# Mutations in a minibinder against an actinomycete GAF domain

The target is a GAF domain-containing protein from Actinomycetes, and the sequence used may represent a single domain of it.

Target sequence: MNSEALNETVLKNARPEVDEWLAEFVERNGGFVGSVHLSEPAEEGEIVLVASYNLPVSVRNGTAIIPIGKGIAGTAARRREAVAISDFQSDTTGVAVPGGRAAGSKGSLTLPVFAPDDDTKLIAVVGLGFPEHRDFTPEEITKYSTDATTLLTIA

Starting binder, 65 residues: MKYKVIKINENMTIEEAIEELKKSPEGRALLEEFKDKSDEDLLFGIRVFLMFFGDDIYKVEIEEQ

The site on the target includes a largely nonpolar surface around V33, P56, V59 and I72, the strand from V83 to D87, and the loop from G99 to K106. All structures and binding outcomes here are computed, and none has been tested experimentally. Each mutant is made from and compared with the template, the best design so far. Mutated positions always belong to the binder.

## L30K and R47K

The model says L30K with R47K greatly weakens the interface. In the template, L30 rests against target P56, while R47, in the third helix, hydrogen bonds to the backbone of target A102. Lysine is less hydrophobic than leucine and offers fewer hydrogen-bonding options than arginine, but the mutant cannot be placed reliably, so neither explanation is established.

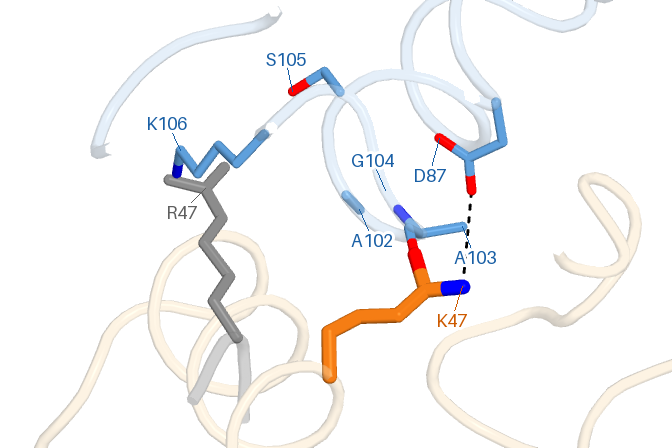
R47K near target A102, S105 and K106, with the old side chain gray, the new one orange and target residues blue. Each close-up shows one of several predicted models, with close polar atoms joined by dashes; only those that persist from model to model count as bonds in the text.

## I6F and F52Q

Against the template, I6F with F52Q is predicted to lose on binding by a wide margin. I6 lies in the first strand beside target V83, and F52 nestles among target S35, L55, V59 and T63. The mutant has no dependable binding mode. Glutamine plausibly suits that mostly nonpolar pocket poorly, although the bulkier F6 may also interfere.

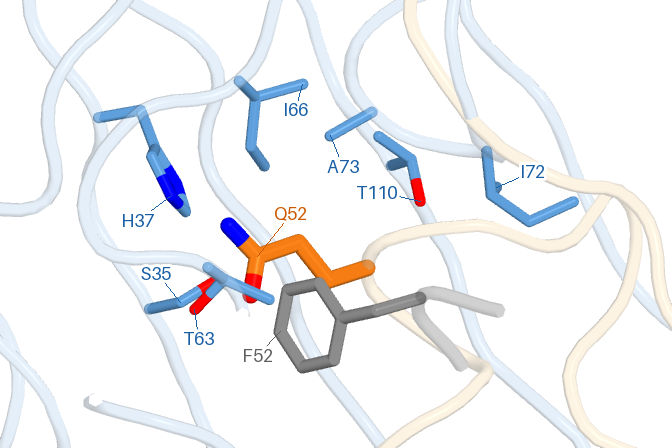
F52Q near target S35, T63 and I72, with the mutant laid onto the template's pose.

## M12R and A29K

On this prediction, M12R with A29K would make binding essentially no different. Loop residue 12 keeps its backbone hydrogen bond to target A103, and residue 29, in the second helix, still only grazes target S58. Neither side chain is much engaged, which may explain the tolerance for charge.

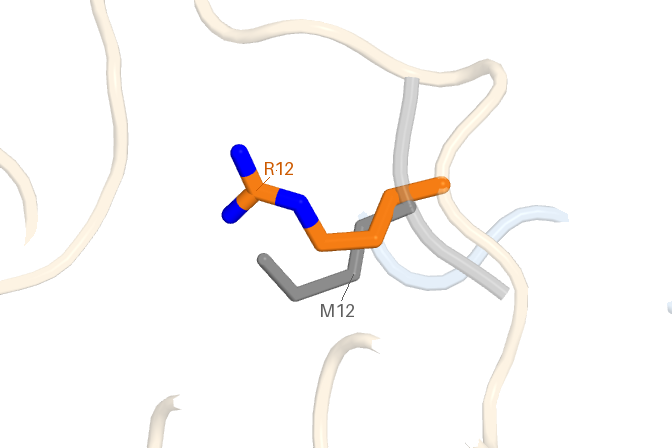
M12R, with no target residue close enough to be drawn.

## E15R and F44Y

The predicted effect of E15R with F44Y on binding is neutral. Residue 15, in the first helix, makes no lasting target contact with either charge. In the third helix, Y44 retains contact with target F32 and P56, loses target V33 and hydrogen bonds to the backbone of target N54, apparently an even trade.

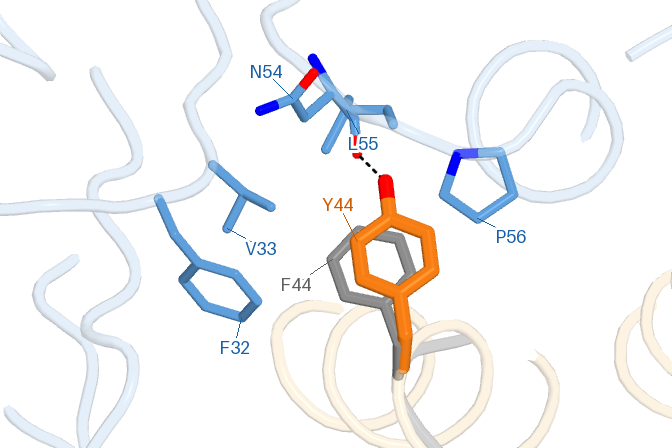
F44Y beside target F32, V33, N54 and P56.

## A29Y and F53Y

The model says A29Y with F53Y weakens the interface sharply. Y29 only brushes target S58 and N61. Y53 stays against target T63 and replaces packing on target G62 with a hydrogen bond to its backbone, while binder R47 loses its bond to target A102. These modest shifts do not readily explain so large a decline.

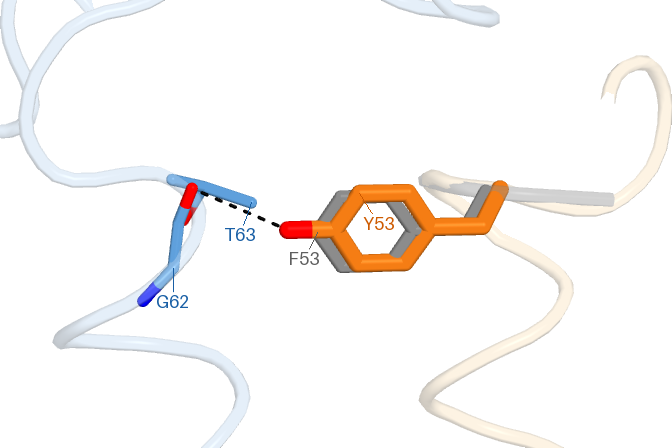
F53Y beside target G62 and T63.

## K4I and L43E

Against the template, K4I with L43E is expected to win on binding. K4, in the first strand, places a positive charge close to target R79. I4 removes that charge, adds contact with target V83 and preserves the backbone bonds to target A82 and A84. In the third helix, E43 touches target A103 as leucine did. Relief of repulsion is a reasonable inference, though neither mutation is tested alone. Both are carried forward in the new template.

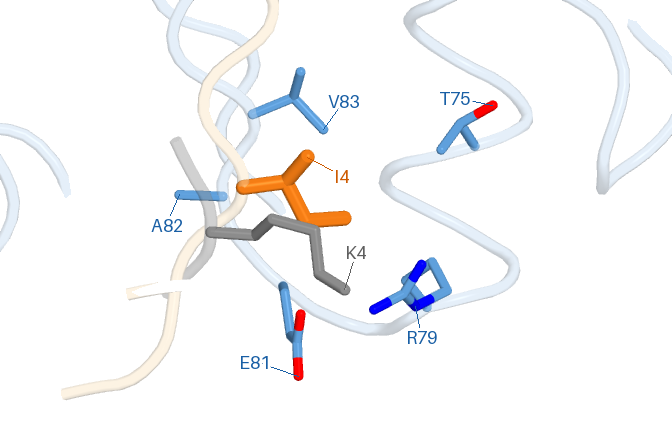
K4I near target R79, E81 and V83.

## Y3F and N11T

On this prediction, Y3F with N11T would leave binding about the same. F3 keeps the tyrosine's contacts with target A82, P138 and I141 and adds target A84 and T137, suggesting that the hydroxyl is dispensable. Loop residue 11 goes from no stable contact to a glancing one with target Q89.

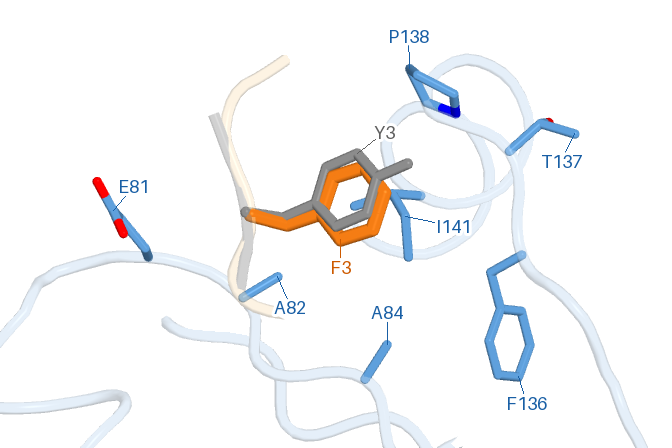
Y3F among target A82, A84, P138 and I141.

## A17W and F44K

The computed effect of A17W with F44K on binding is neutral. A17, in the first helix, skims target A102, whereas W17 has no persistent partner. K44 gives up the phenylalanine's contacts with target F32, V33 and P56. Binder L30 and V48 gain contacts with target P56 and F32, respectively, and may compensate.

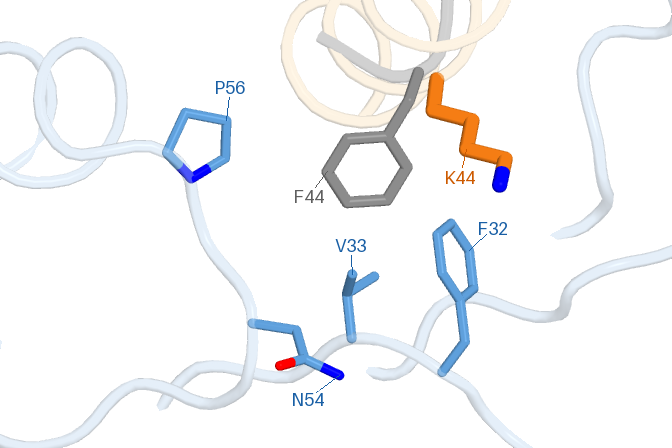
F44K near target F32, V33 and P56.

## I8K and L50T

The model says I8K with L50T leaves the interface about as strong. In the first strand, K8 keeps the backbone bond to target S86 but loses the bond to target F88 and contact with target I85, which binder I6 takes up. T50, in the third helix, still meets target G104 but not S105. Neither original side chain appears essential.

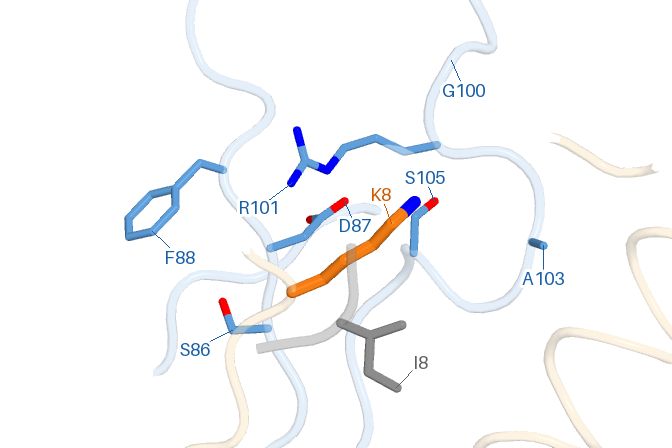
I8K near target S86, D87 and F88.

## K2N and I14M

Against the template, K2N with I14M is predicted to tie on binding. Near the binder's N terminus, N2 touches target E81 as lysine did, so the charge seems to add little. Residue 14, in the first helix, remains at the fringe of the target loop around A102.

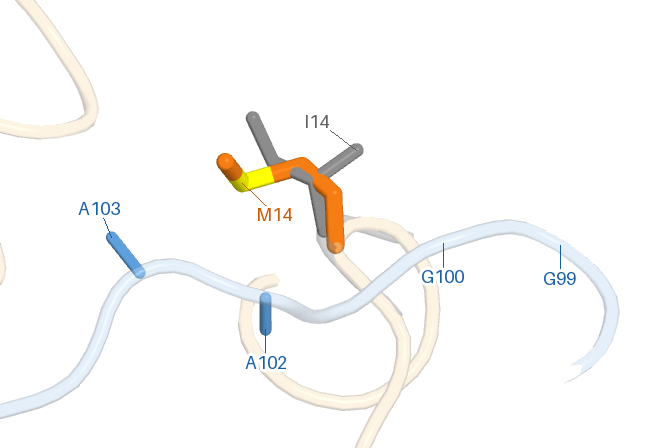
I14M near target G100, A102 and A103.

## I4Q and E43Q

On this prediction, I4Q with E43Q would make little difference to binding. Q4 loses target V83 but hydrogen bonds to target R79 and maintains the strand pairing. Q43 gives up target A103 and only skirts the adjacent loop residues. The tie fits the idea that removing the charge at position 4 matters more than adding hydrophobicity.

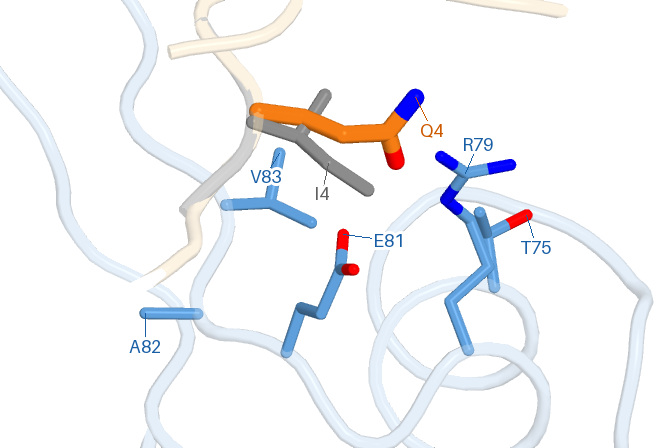
I4Q near target R79, E81 and V83.

## M51V and F52Y

The predicted effect of M51V with F52Y on binding is strongly detrimental. From the third helix, M51 reaches target V33, S108 and G127 to G129, whereas the shorter V51 makes only marginal contacts. Y52 stays in its pocket and hydrogen bonds to target S35, but loses the backbone bond to target I72. An unfilled space at 51 and a poorly accommodated hydroxyl at 52 could each contribute.

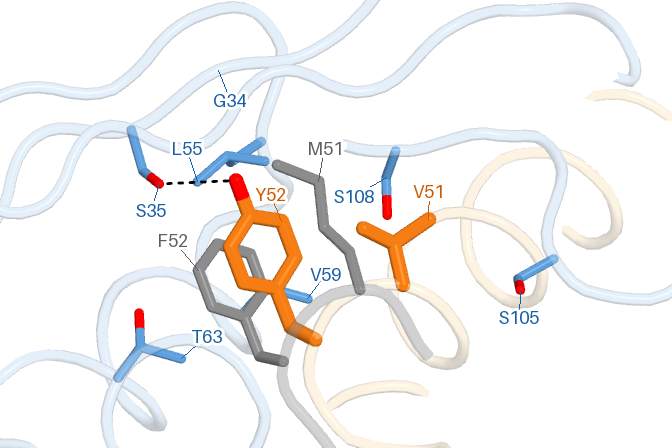
F52Y and M51V near target S35, L55, V59 and S108.

## I4M and E33R

The model says I4M with E33R severely weakens the interface, leaving no trustworthy bound arrangement. In the template, I4 contacts target R79 and V83, while E33, in the second helix, hydrogen bonds to the backbone of target V57 and S58 and to the S58 side chain. Arginine cannot replace a carboxylate as an acceptor. Since position 4 accommodates varied side chains, E33R is the likelier cause.

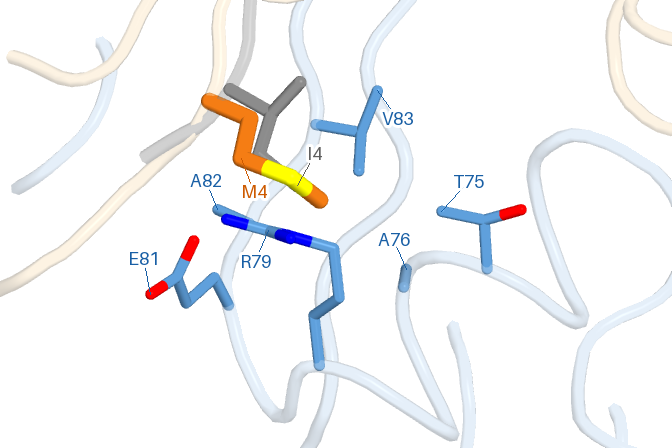
I4M near target R79, E81 and V83.

## M12P and F49L

Against the template, M12P with F49L is predicted to bind better. M12 forms a backbone hydrogen bond with target A102; P12 extends this bonding to target A103 and also rests against that residue. In the third helix, L49 settles onto target V59, which phenylalanine only grazed. Proline may steady the binder loop and leucine may fit more closely, but their shares are unresolved. Both mutations join the template.

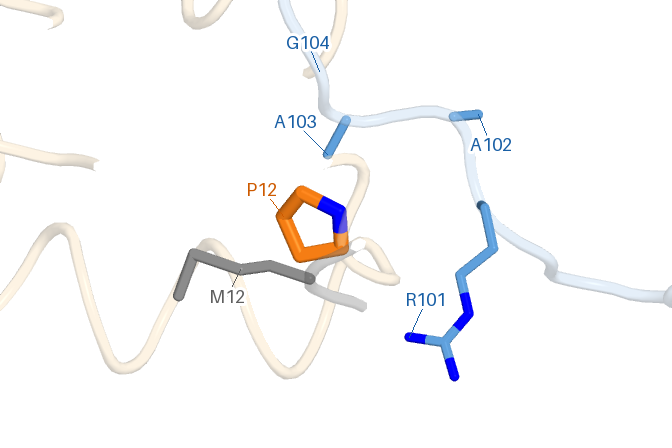
M12P beside target R101, A102 and A103.

## I8P and N11E

On this prediction, I8P with N11E would make binding much weaker. P8 still touches target I85 but loses the backbone bonds to target S86 and F88. E11 exchanges contacts with target R101 and G104 for hydrogen bonds to target S105, and binder P12 lets go of target A103. Lysine is tolerated at position 8, so proline's missing amide hydrogen and constrained backbone are plausible culprits, though E11 may contribute.

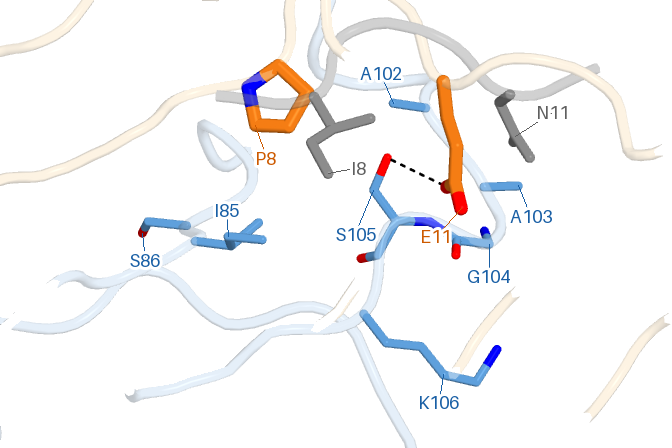
N11E and I8P near target I85, S86, G104 and S105.

## L30Y and F44V

The computed effect of L30Y with F44V on binding is highly detrimental, and the mutant's position on the target is uncertain. In the template, L30 lies lightly against target S58 and V59, and F44 covers target F32, V33 and P56. Position 44 tolerates tyrosine and lysine, so suspicion falls on crowding by Y30, although a β-branched valine could also unsettle the third helix.

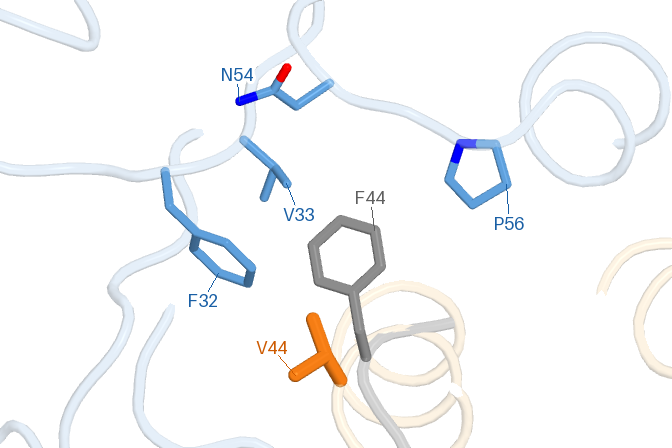
F44V near target F32, V33 and P56.

## Final design

The best design carries K4I, M12P, L43E and F49L. It is predicted to bind far better than the starting design, with a confidently modelled interface.

Final sequence: MKYIVIKINENPTIEEAIEELKKSPEGRALLEEFKDKSDEDLEFGIRVLLMFFGDDIYKVEIEEQ

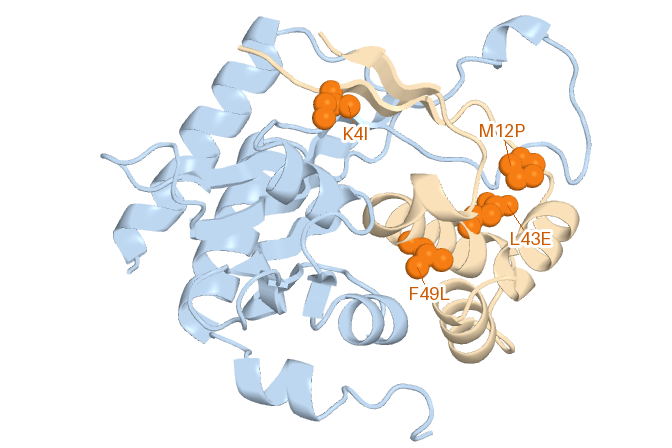
The final complex, with the target pale blue, the binder pale orange and side chains that differ from the start shown as orange spheres.

## What the predictions favor

The predictions favor a binder strand whose positions 4, 6 and 8 pair with the target backbone from A82 to F88. Position 4 does well with an uncharged side chain, isoleucine or glutamine, beside target R79. On the third helix, long, nonpolar M51 reaches the target's sheet, and F52 fills the pocket by target L55 and V59. E33 supplies hydrogen-bond acceptors to target V57 and S58. P12 against target A103 and L49 against target V59 are favored as a pair.

Changes to avoid, judging from the predictions, include proline at strand position 8, positive charge at 33, shortening at 51 and added polarity at 52. L30, R47 and F53 are also best retained, since every mutant altering them fares much worse. Because all mutations come in pairs, these assignments remain inferences.